# Nanobody design review: an archaeal Alba-like protein

The starting design was a 119-residue nanobody directed at a DNA/RNA-binding protein Alba-like domain-containing protein from Archaea. It lay across a helix and the neighbouring strands of the target, using all three CDRs and part of its framework.

Target sequence: MQFTTQNAPEVMIKARGKFIARAVDVAEVASKRFLENNVEVKNLKIDSEEFENKEGKKVRVSTIEITLAKK

Starting design: QWQLVESGGGLVQAGGSLRLSCTASGFTSPMILTGWYRQTAGNEREWVAFIFVNGAASYADSVKGRFTISRDNAKNTVYLQMNSLKPEDTAVYYCATIAFVGGPADLYWGQGTPVTVSS

Computed backbone of the complex, before any changes:
């Protein structure tokens, strides 16, 4: 998982493959349980990436980008 | 076993300062999103400030310009620097964080540290 800072109080959580569920967990807990009056999911982008594994084969993995922002 | 330990509370005169600390141990992740809430008797907890693991922070309007939230990753600690304290800031202050302990992410609360601001 990666976190980035933008101009306003918002962050982008990036995750791929098996870590997607972890990113969703964090976003859901933040926006629905911890800071439900102050933080929202502003944007959600679902995509994929390709790379070559150690054997030289192309592998495709799902990606997610979740933007949490101050309301 | 995880722990989230607050410290730094106490009695202080109006206009004074206190620094609260929230130290985490026993988690399998950093403190991903940490915040402070405060509560007076008979009232709901009031959000004060939050900070992400990367340092991005936000504040309730009632404390902007007086309180600063920060983190020290090496010490696994989040701080709340409270300056220009007012009697209205009197409350029990709770640290809470989103983190992992082997399962899905969840919300973990400290036990609270009382702050009394006398006039």
């Amino acid at each position: 998982m990666q976190f980035t800072t933008q101009n306003a109080p918002e962050v982008m959580i990036k995750a791929r493959g098996k870590f997607i569920a972890r990113a969703v967990d964090v976003a859901e807990v933040a926006s629905k349980r911890f800071l439900e009056n102050n933080v929202e999911v502003k944007n959600l982008k679902i995509d994929s990436e390709e790379f070559e594994n150690k054997e030289g084969k192309k592998v495709r993995v799902s990606t997610i980008e979740i933007t949490l922002a101050k309301k | 076993q995880w722990q989230l330990v607050e410290s730094g509370g106490g009695l202080v005169q109006a206009g004074g300062s206190l620094r609260l600390s929230c130290t985490a141990s026993g988690f399998t992740s950093p403190m991903i999103l940490t915040g402070w809430y405060r509560q007076t008797a008979g009232n709901e907890r009031e959000w004060v400030a939050f900070i992400f693991v990367n340092g991005a922070a936000s504040y309730a309007d009632s404390v902007k310009g007086r309180f600063t939230i920060s983190r020290d990753n090496a010490k696994n600690t989040v701080y709340l620097q409270m300056n220009s304290l007012k009697p209205e800031d009197t409350a029990v202050y709770y640290c809470a964080t989103i983190a992992f302990v082997g399962g899905p992410a969840d919300l973990y609360w400290g036990q609270g540290t009382p702050v009394t601001v006398s006039s």

All structures and binding outcomes described here were predicted by computation, and none was measured. Residues are numbered sequentially along each chain, not by an antibody scheme.

CDR3 followed the target helix. Its F100 and A105 sat near target R22, D25 and V26, its I98 covered target V29, A30 and F34, and its D106 formed a salt bridge with target R33. Binder L33, Y37, A96 and L107 also gathered around target F34, while binder W47 and F50 met target L35. CDR2 faced the strands, with binder F52 against target V11 and L68, and binder N54 hydrogen bonded to target T5 and the backbone of T4. In CDR1, I32 lay between target F3 and V26.

1. A105H, in CDR3, made predicted affinity fall sharply against the starting design, which was the first parent. The alanine had fitted against target D25 and V26, whereas the histidine left both and leaned on target R22. Nearby, binder F100 lost target M1 and V26. The ring was probably too large for a spot where the loop ran close to the helix.

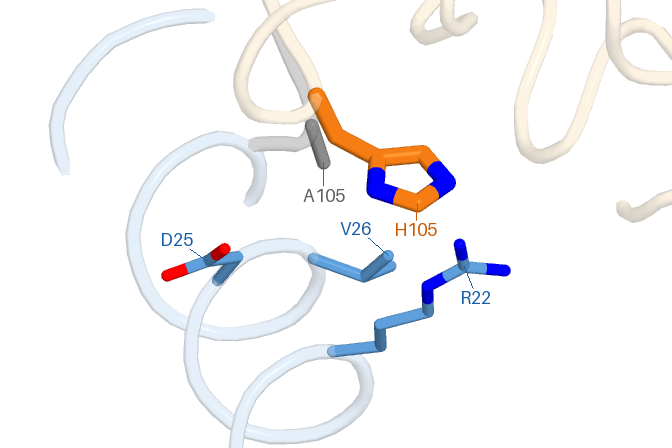
A105H beside target R22, D25 and V26, with the old side chain in gray, the new one in orange and target residues in blue. Here and below, any dashes link polar atoms that lie close in one sampled model; the discussion ignores those that don't recur across predictions.

2. With I98F, also in CDR3, predicted affinity fell far below the parent's. The isoleucine had covered a nonpolar patch made of target V29, A30 and F34. The mutant could not be placed reliably on the target, so its contacts are unknown. A rigid aromatic ring may simply not have fitted the space.

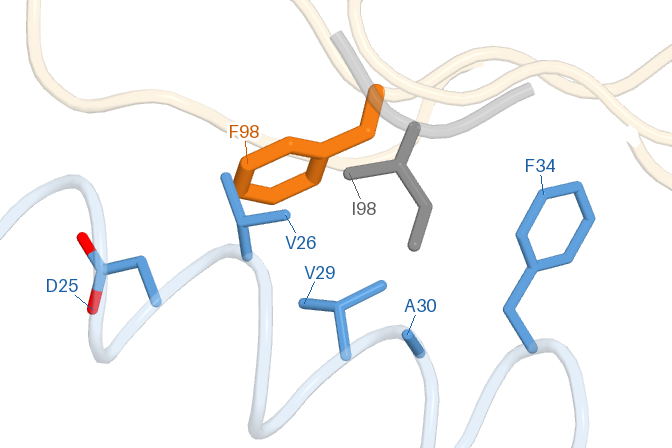
I98F with target D25, V26, V29, A30 and F34.

3. The CDR2 change V53W left predicted affinity about where it was. Valine had touched target F3, but tryptophan found no lasting partner. Binder Y37 and W47 lost contact with target L35, binder N54 lost its bond to the target T4 backbone, and binder K64 came near the like charge of target K70. The contacts do not explain why these losses cost so little.

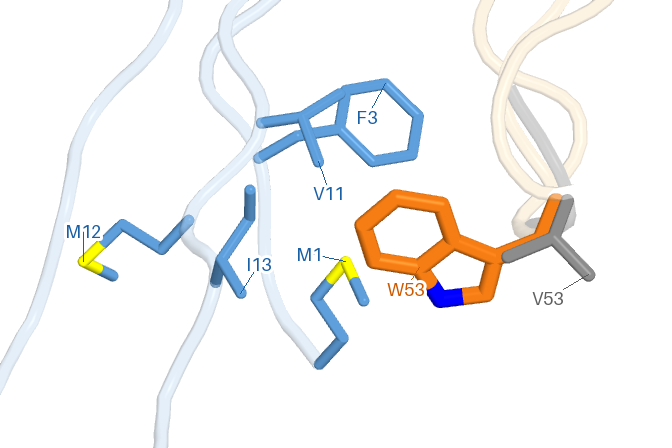
V53W with target M1, F3, V11, M12 and I13.

4. A96L, at the base of CDR3, made no clear difference to predicted affinity. Leucine kept the alanine's contact with target F34 and also reached target L35. Binder Y37 exchanged its hydrogen bond to the target F34 backbone for one to target E36, and binder F50 gained target F34. Meanwhile, binder L33 lost target L35 and binder I32 lost target F3. The extra bulk seemed to redistribute contacts without improving the fit.

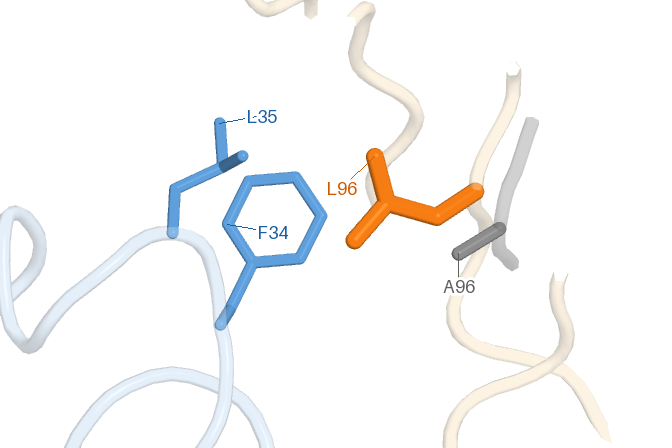
A96L with target F34 and L35.

5. Predicted affinity held level with P104L in CDR3. The proline had only grazed target D25, and the leucine made no consistent contact with the target. This position apparently lay at the margin of the interface, where a larger nonpolar side chain had little to bury itself against.

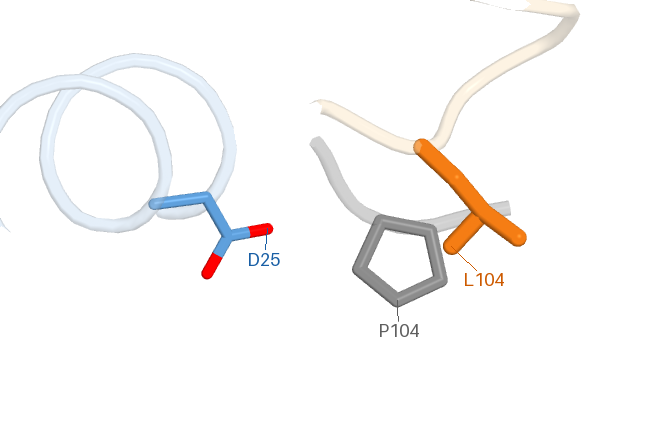
P104L with target D25.

6. The I98L mutant roughly matched the parent in predicted affinity. Leucine retained target V29, A30 and F34 and added V26, while binder A56 picked up target P9. Set beside I98F, this suggested that the helix face accepted an aliphatic side chain of about isoleucine's size, wherever it branched. The added contacts brought no evident benefit, and isoleucine stayed.

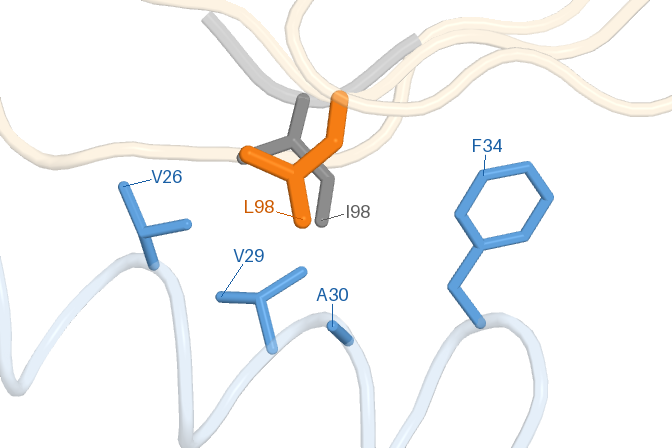
I98L with target V26, V29, A30 and F34.

7. N54H, in CDR2, neither raised nor lowered predicted affinity appreciably. Histidine preserved the contact with target F3 and the hydrogen bond to target T5. It gave up the bond to the target T4 backbone and gained target V11, and binder K64 again approached target K70. With its polar ring nitrogens, histidine could plausibly do much of the work of the asparagine amide.

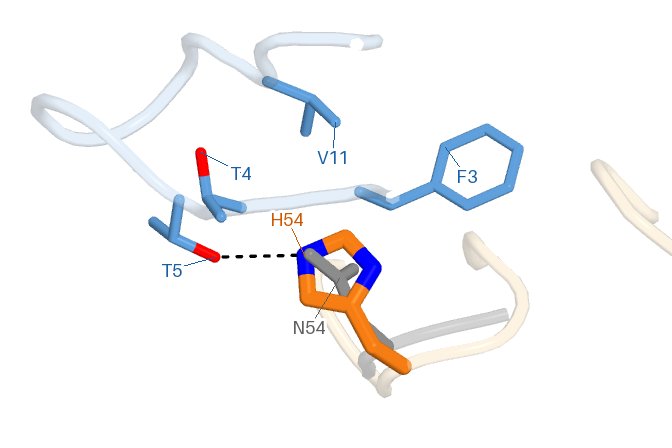
N54H with target F3, T4, T5 and V11.

8. After V53Y, predicted affinity was essentially unchanged. Like tryptophan, tyrosine gave up the valine's contact with target F3 and settled on nothing else. Binder N54 lost its bond to the target T4 backbone, and binder F100 lost target M1. Both aromatic replacements implied that position 53 contributed little to the interface.

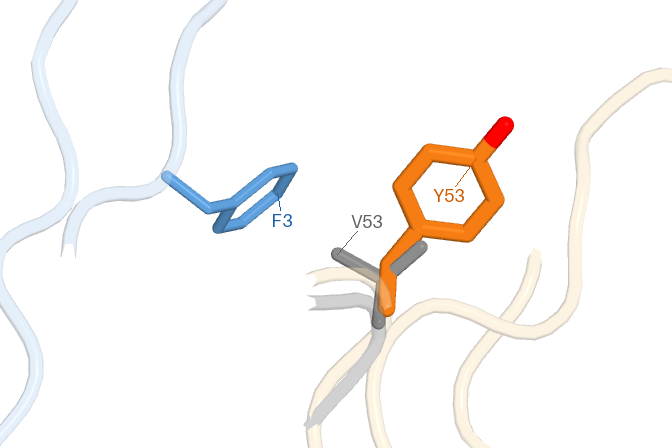
V53Y with target F3.

9. I98R brought a steep fall in predicted affinity. In place of the isoleucine's fit against target V29, A30 and F34, there was no dependable arrangement of the complex to inspect. Burying a long, charged side chain on a nonpolar surface is generally costly, which may have been the cause. Of the replacements at this position, only leucine, alike in both size and character, was tolerated.

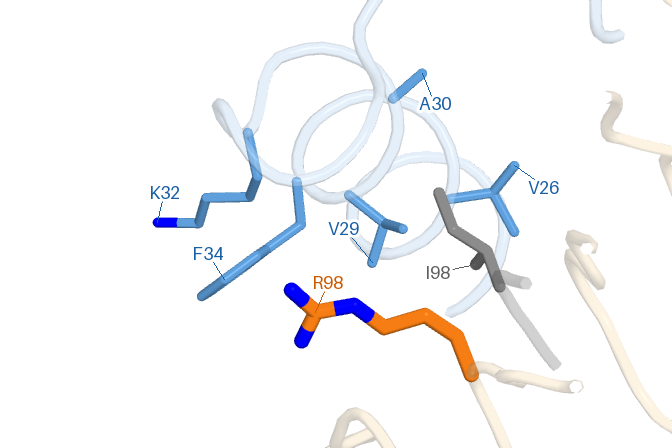
I98R with target V26, V29, A30, K32 and F34.

10. F52Q, in CDR2, gave much the same predicted affinity as the parent. Phenylalanine had rested on target V11 and L68. Glutamine kept V11 and hydrogen bonded to the backbone of target E10 and M12, and the nanobody moved on the target. Binder F50 gained target V11 and F34, and binder L107 gained target R33, while CDR1 lost contacts with target F3, A30 and L35. The new interactions appeared only to offset those lost.

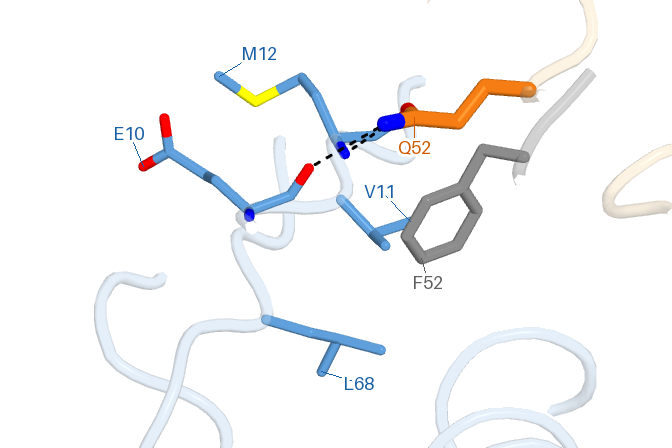
F52Q with target E10, V11, M12 and L68.

11. Predicted affinity fell a long way with A105W. Tryptophan reached target M1 and R22 and kept V26, but lost the alanine's contact with target D25. Binder F100 parted from target M1, binder W47 from target K70, and binder N54 from the target T4 backbone. As with histidine, a large ring here probably disturbed the seating of the nanobody by more than its own contacts could repay.

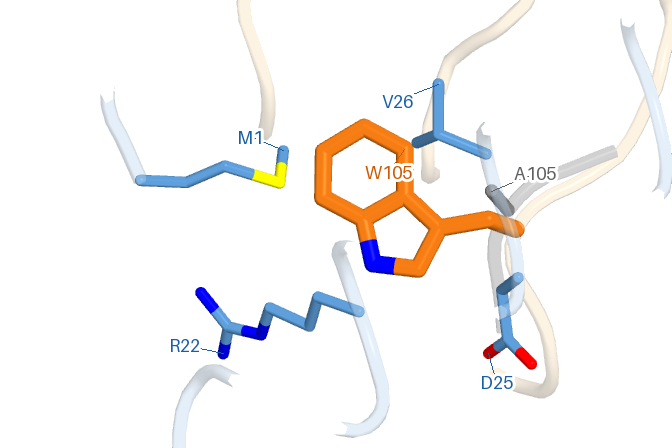
A105W with target M1, R22, D25 and V26.

12. With F52Y in CDR2, predicted affinity rose, and this mutant replaced the starting design as the parent. Tyrosine held the phenylalanine's contacts with target V11 and L68 and extended to target F3, although binder N54 lost its bond to the target T4 backbone. Unlike glutamine, it preserved the aromatic ring against the strands while adding reach, which may account for the gain. No hydrogen bond to the target was seen for the new hydroxyl.

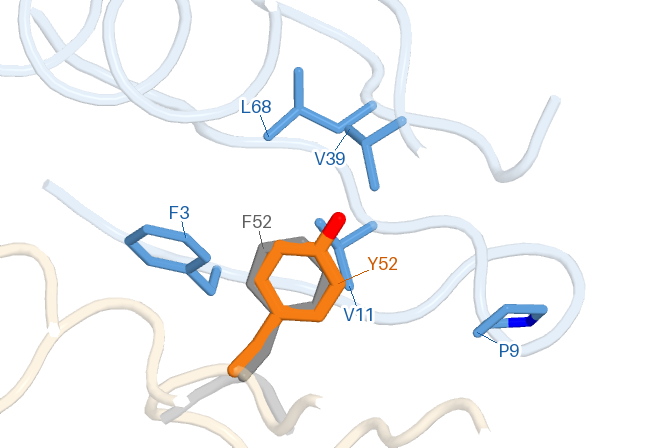
F52Y with target F3, P9, V11, V39 and L68.

13. I32E, a CDR1 change made on the F52Y parent, raised predicted affinity and was carried forward. Glutamate kept the isoleucine's contacts with target F3 and V26 and added target M1. Its methylene groups may have supplied the nonpolar contact while the carboxylate stayed exposed to water. No salt bridge or hydrogen bond appeared, so the contacts explain the rise only in part.

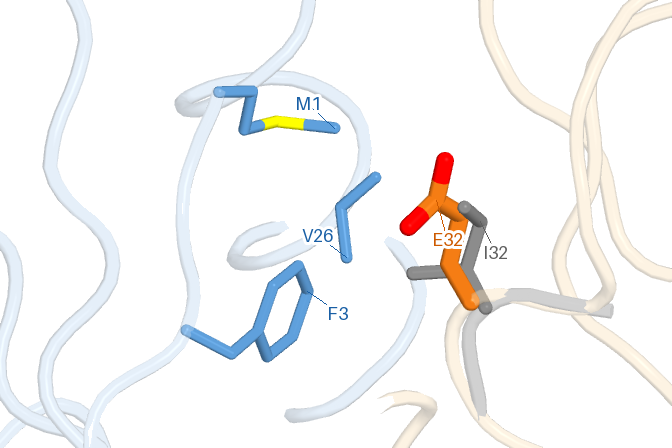
I32E with target M1, F3 and V26.

14. G35F, at the end of CDR1, sent predicted affinity far below that of the I32E/F52Y parent. Glycine had made only glancing contact with target F34. The phenylalanine engaged target F34 and L35, but binder L33 lost both, and binder W47 lost target K70. A new contact between binder F100 and target D25 did not compensate. The ring most likely intruded on space that the target's own side chains needed.

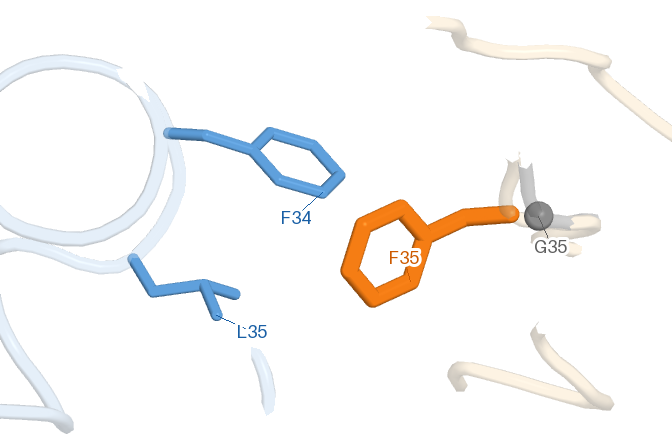
G35F with target F34 and L35, the old binder superimposed on the new pose.

15. The CDR2 change S58F lowered predicted affinity. Serine had touched only target P9, whereas phenylalanine spread across target P9, V11 and K70, with nothing lost elsewhere. The contacts therefore offer no explanation for the fall. One possibility is that a small polar residue was better suited beside this target loop.

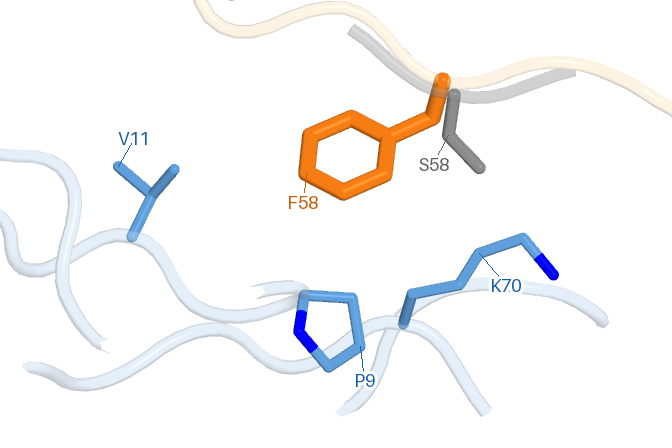
S58F with target P9, V11 and K70.

16. For N54F, in CDR2, the result was a large fall in predicted affinity. Phenylalanine stayed against target F3 but could not form the asparagine's hydrogen bond to target T5. Binder S58 left target P9, and both it and the backbone of binder Y59 bonded to target K70, with binder K64 close by. Histidine had kept the T5 bond and been tolerated on the earlier parent, so the loss of that bond was a likely cause, perhaps along with the greater bulk.

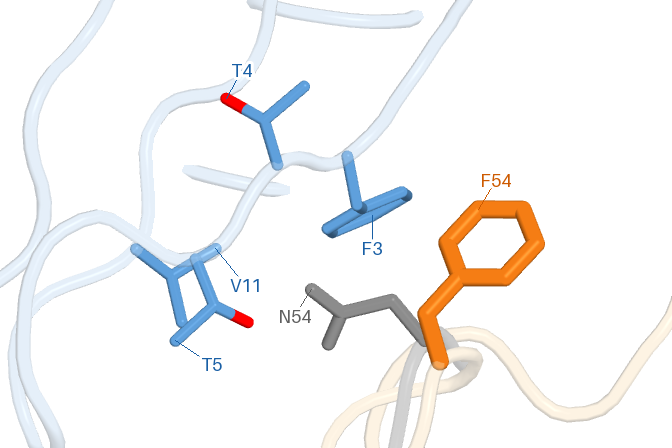
N54F with target F3, T4, T5 and V11.

The best design overall was I32E/F52Y, whose predicted affinity was far above that of the starting design. Its interface was modelled with confidence and retained the original site. It also showed a hydrogen bond from the backbone of binder A105 to target D25, and framework W109 lying against target F34.

Final design: QWQLVESGGGLVQAGGSLRLSCTASGFTSPMELTGWYRQTAGNEREWVAFIYVNGAASYADSVKGRFTISRDNAKNTVYLQMNSLKPEDTAVYYCATIAFVGGPADLYWGQGTPVTVSS

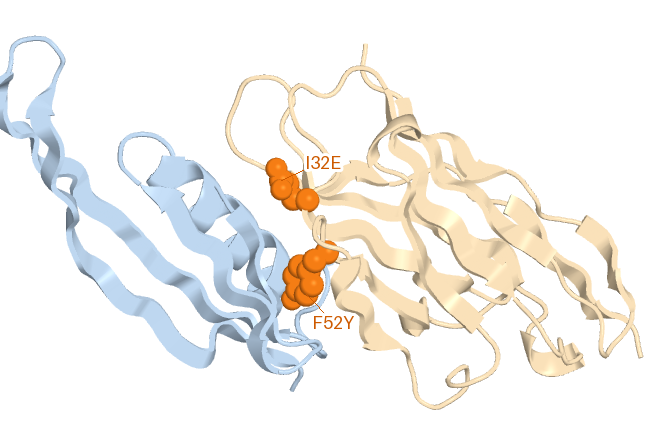
The whole final complex, with the target in pale blue, the binder in pale orange and the I32E/F52Y side chains as orange spheres.

Against this target, the predictions favor a binder that covers the nonpolar helix face with closely fitting side chains. Binder position 98 did best with isoleucine or leucine over target V26, V29, A30 and F34, and position 105 with a small alanine beside target D25. In the best design, target F34 was surrounded by binder L33, Y37, A96, I98, L107 and W109, with G35 apparently leaving it room. Binder W47 and F50 against target L35, and the salt bridge from binder D106 to target R33, were also present, although those binder positions were never varied.

On the strand side, the predictions favor tyrosine at binder position 52, spanning target F3, V11 and L68, and glutamate at 32, beside target M1, F3 and V26. Position 54 appeared to need a side chain able to hydrogen bond to target T5, such as asparagine or histidine. Larger residues at binder 53, 96 and 104 brought no predicted gain. The changes to avoid are phenylalanine at 35, 54, 58 or 98, arginine at 98, and bulky rings at 105. Touching more of the target was not enough in itself: both rises in predicted affinity came from side chains close to the original in size that kept its contacts and reached a little farther.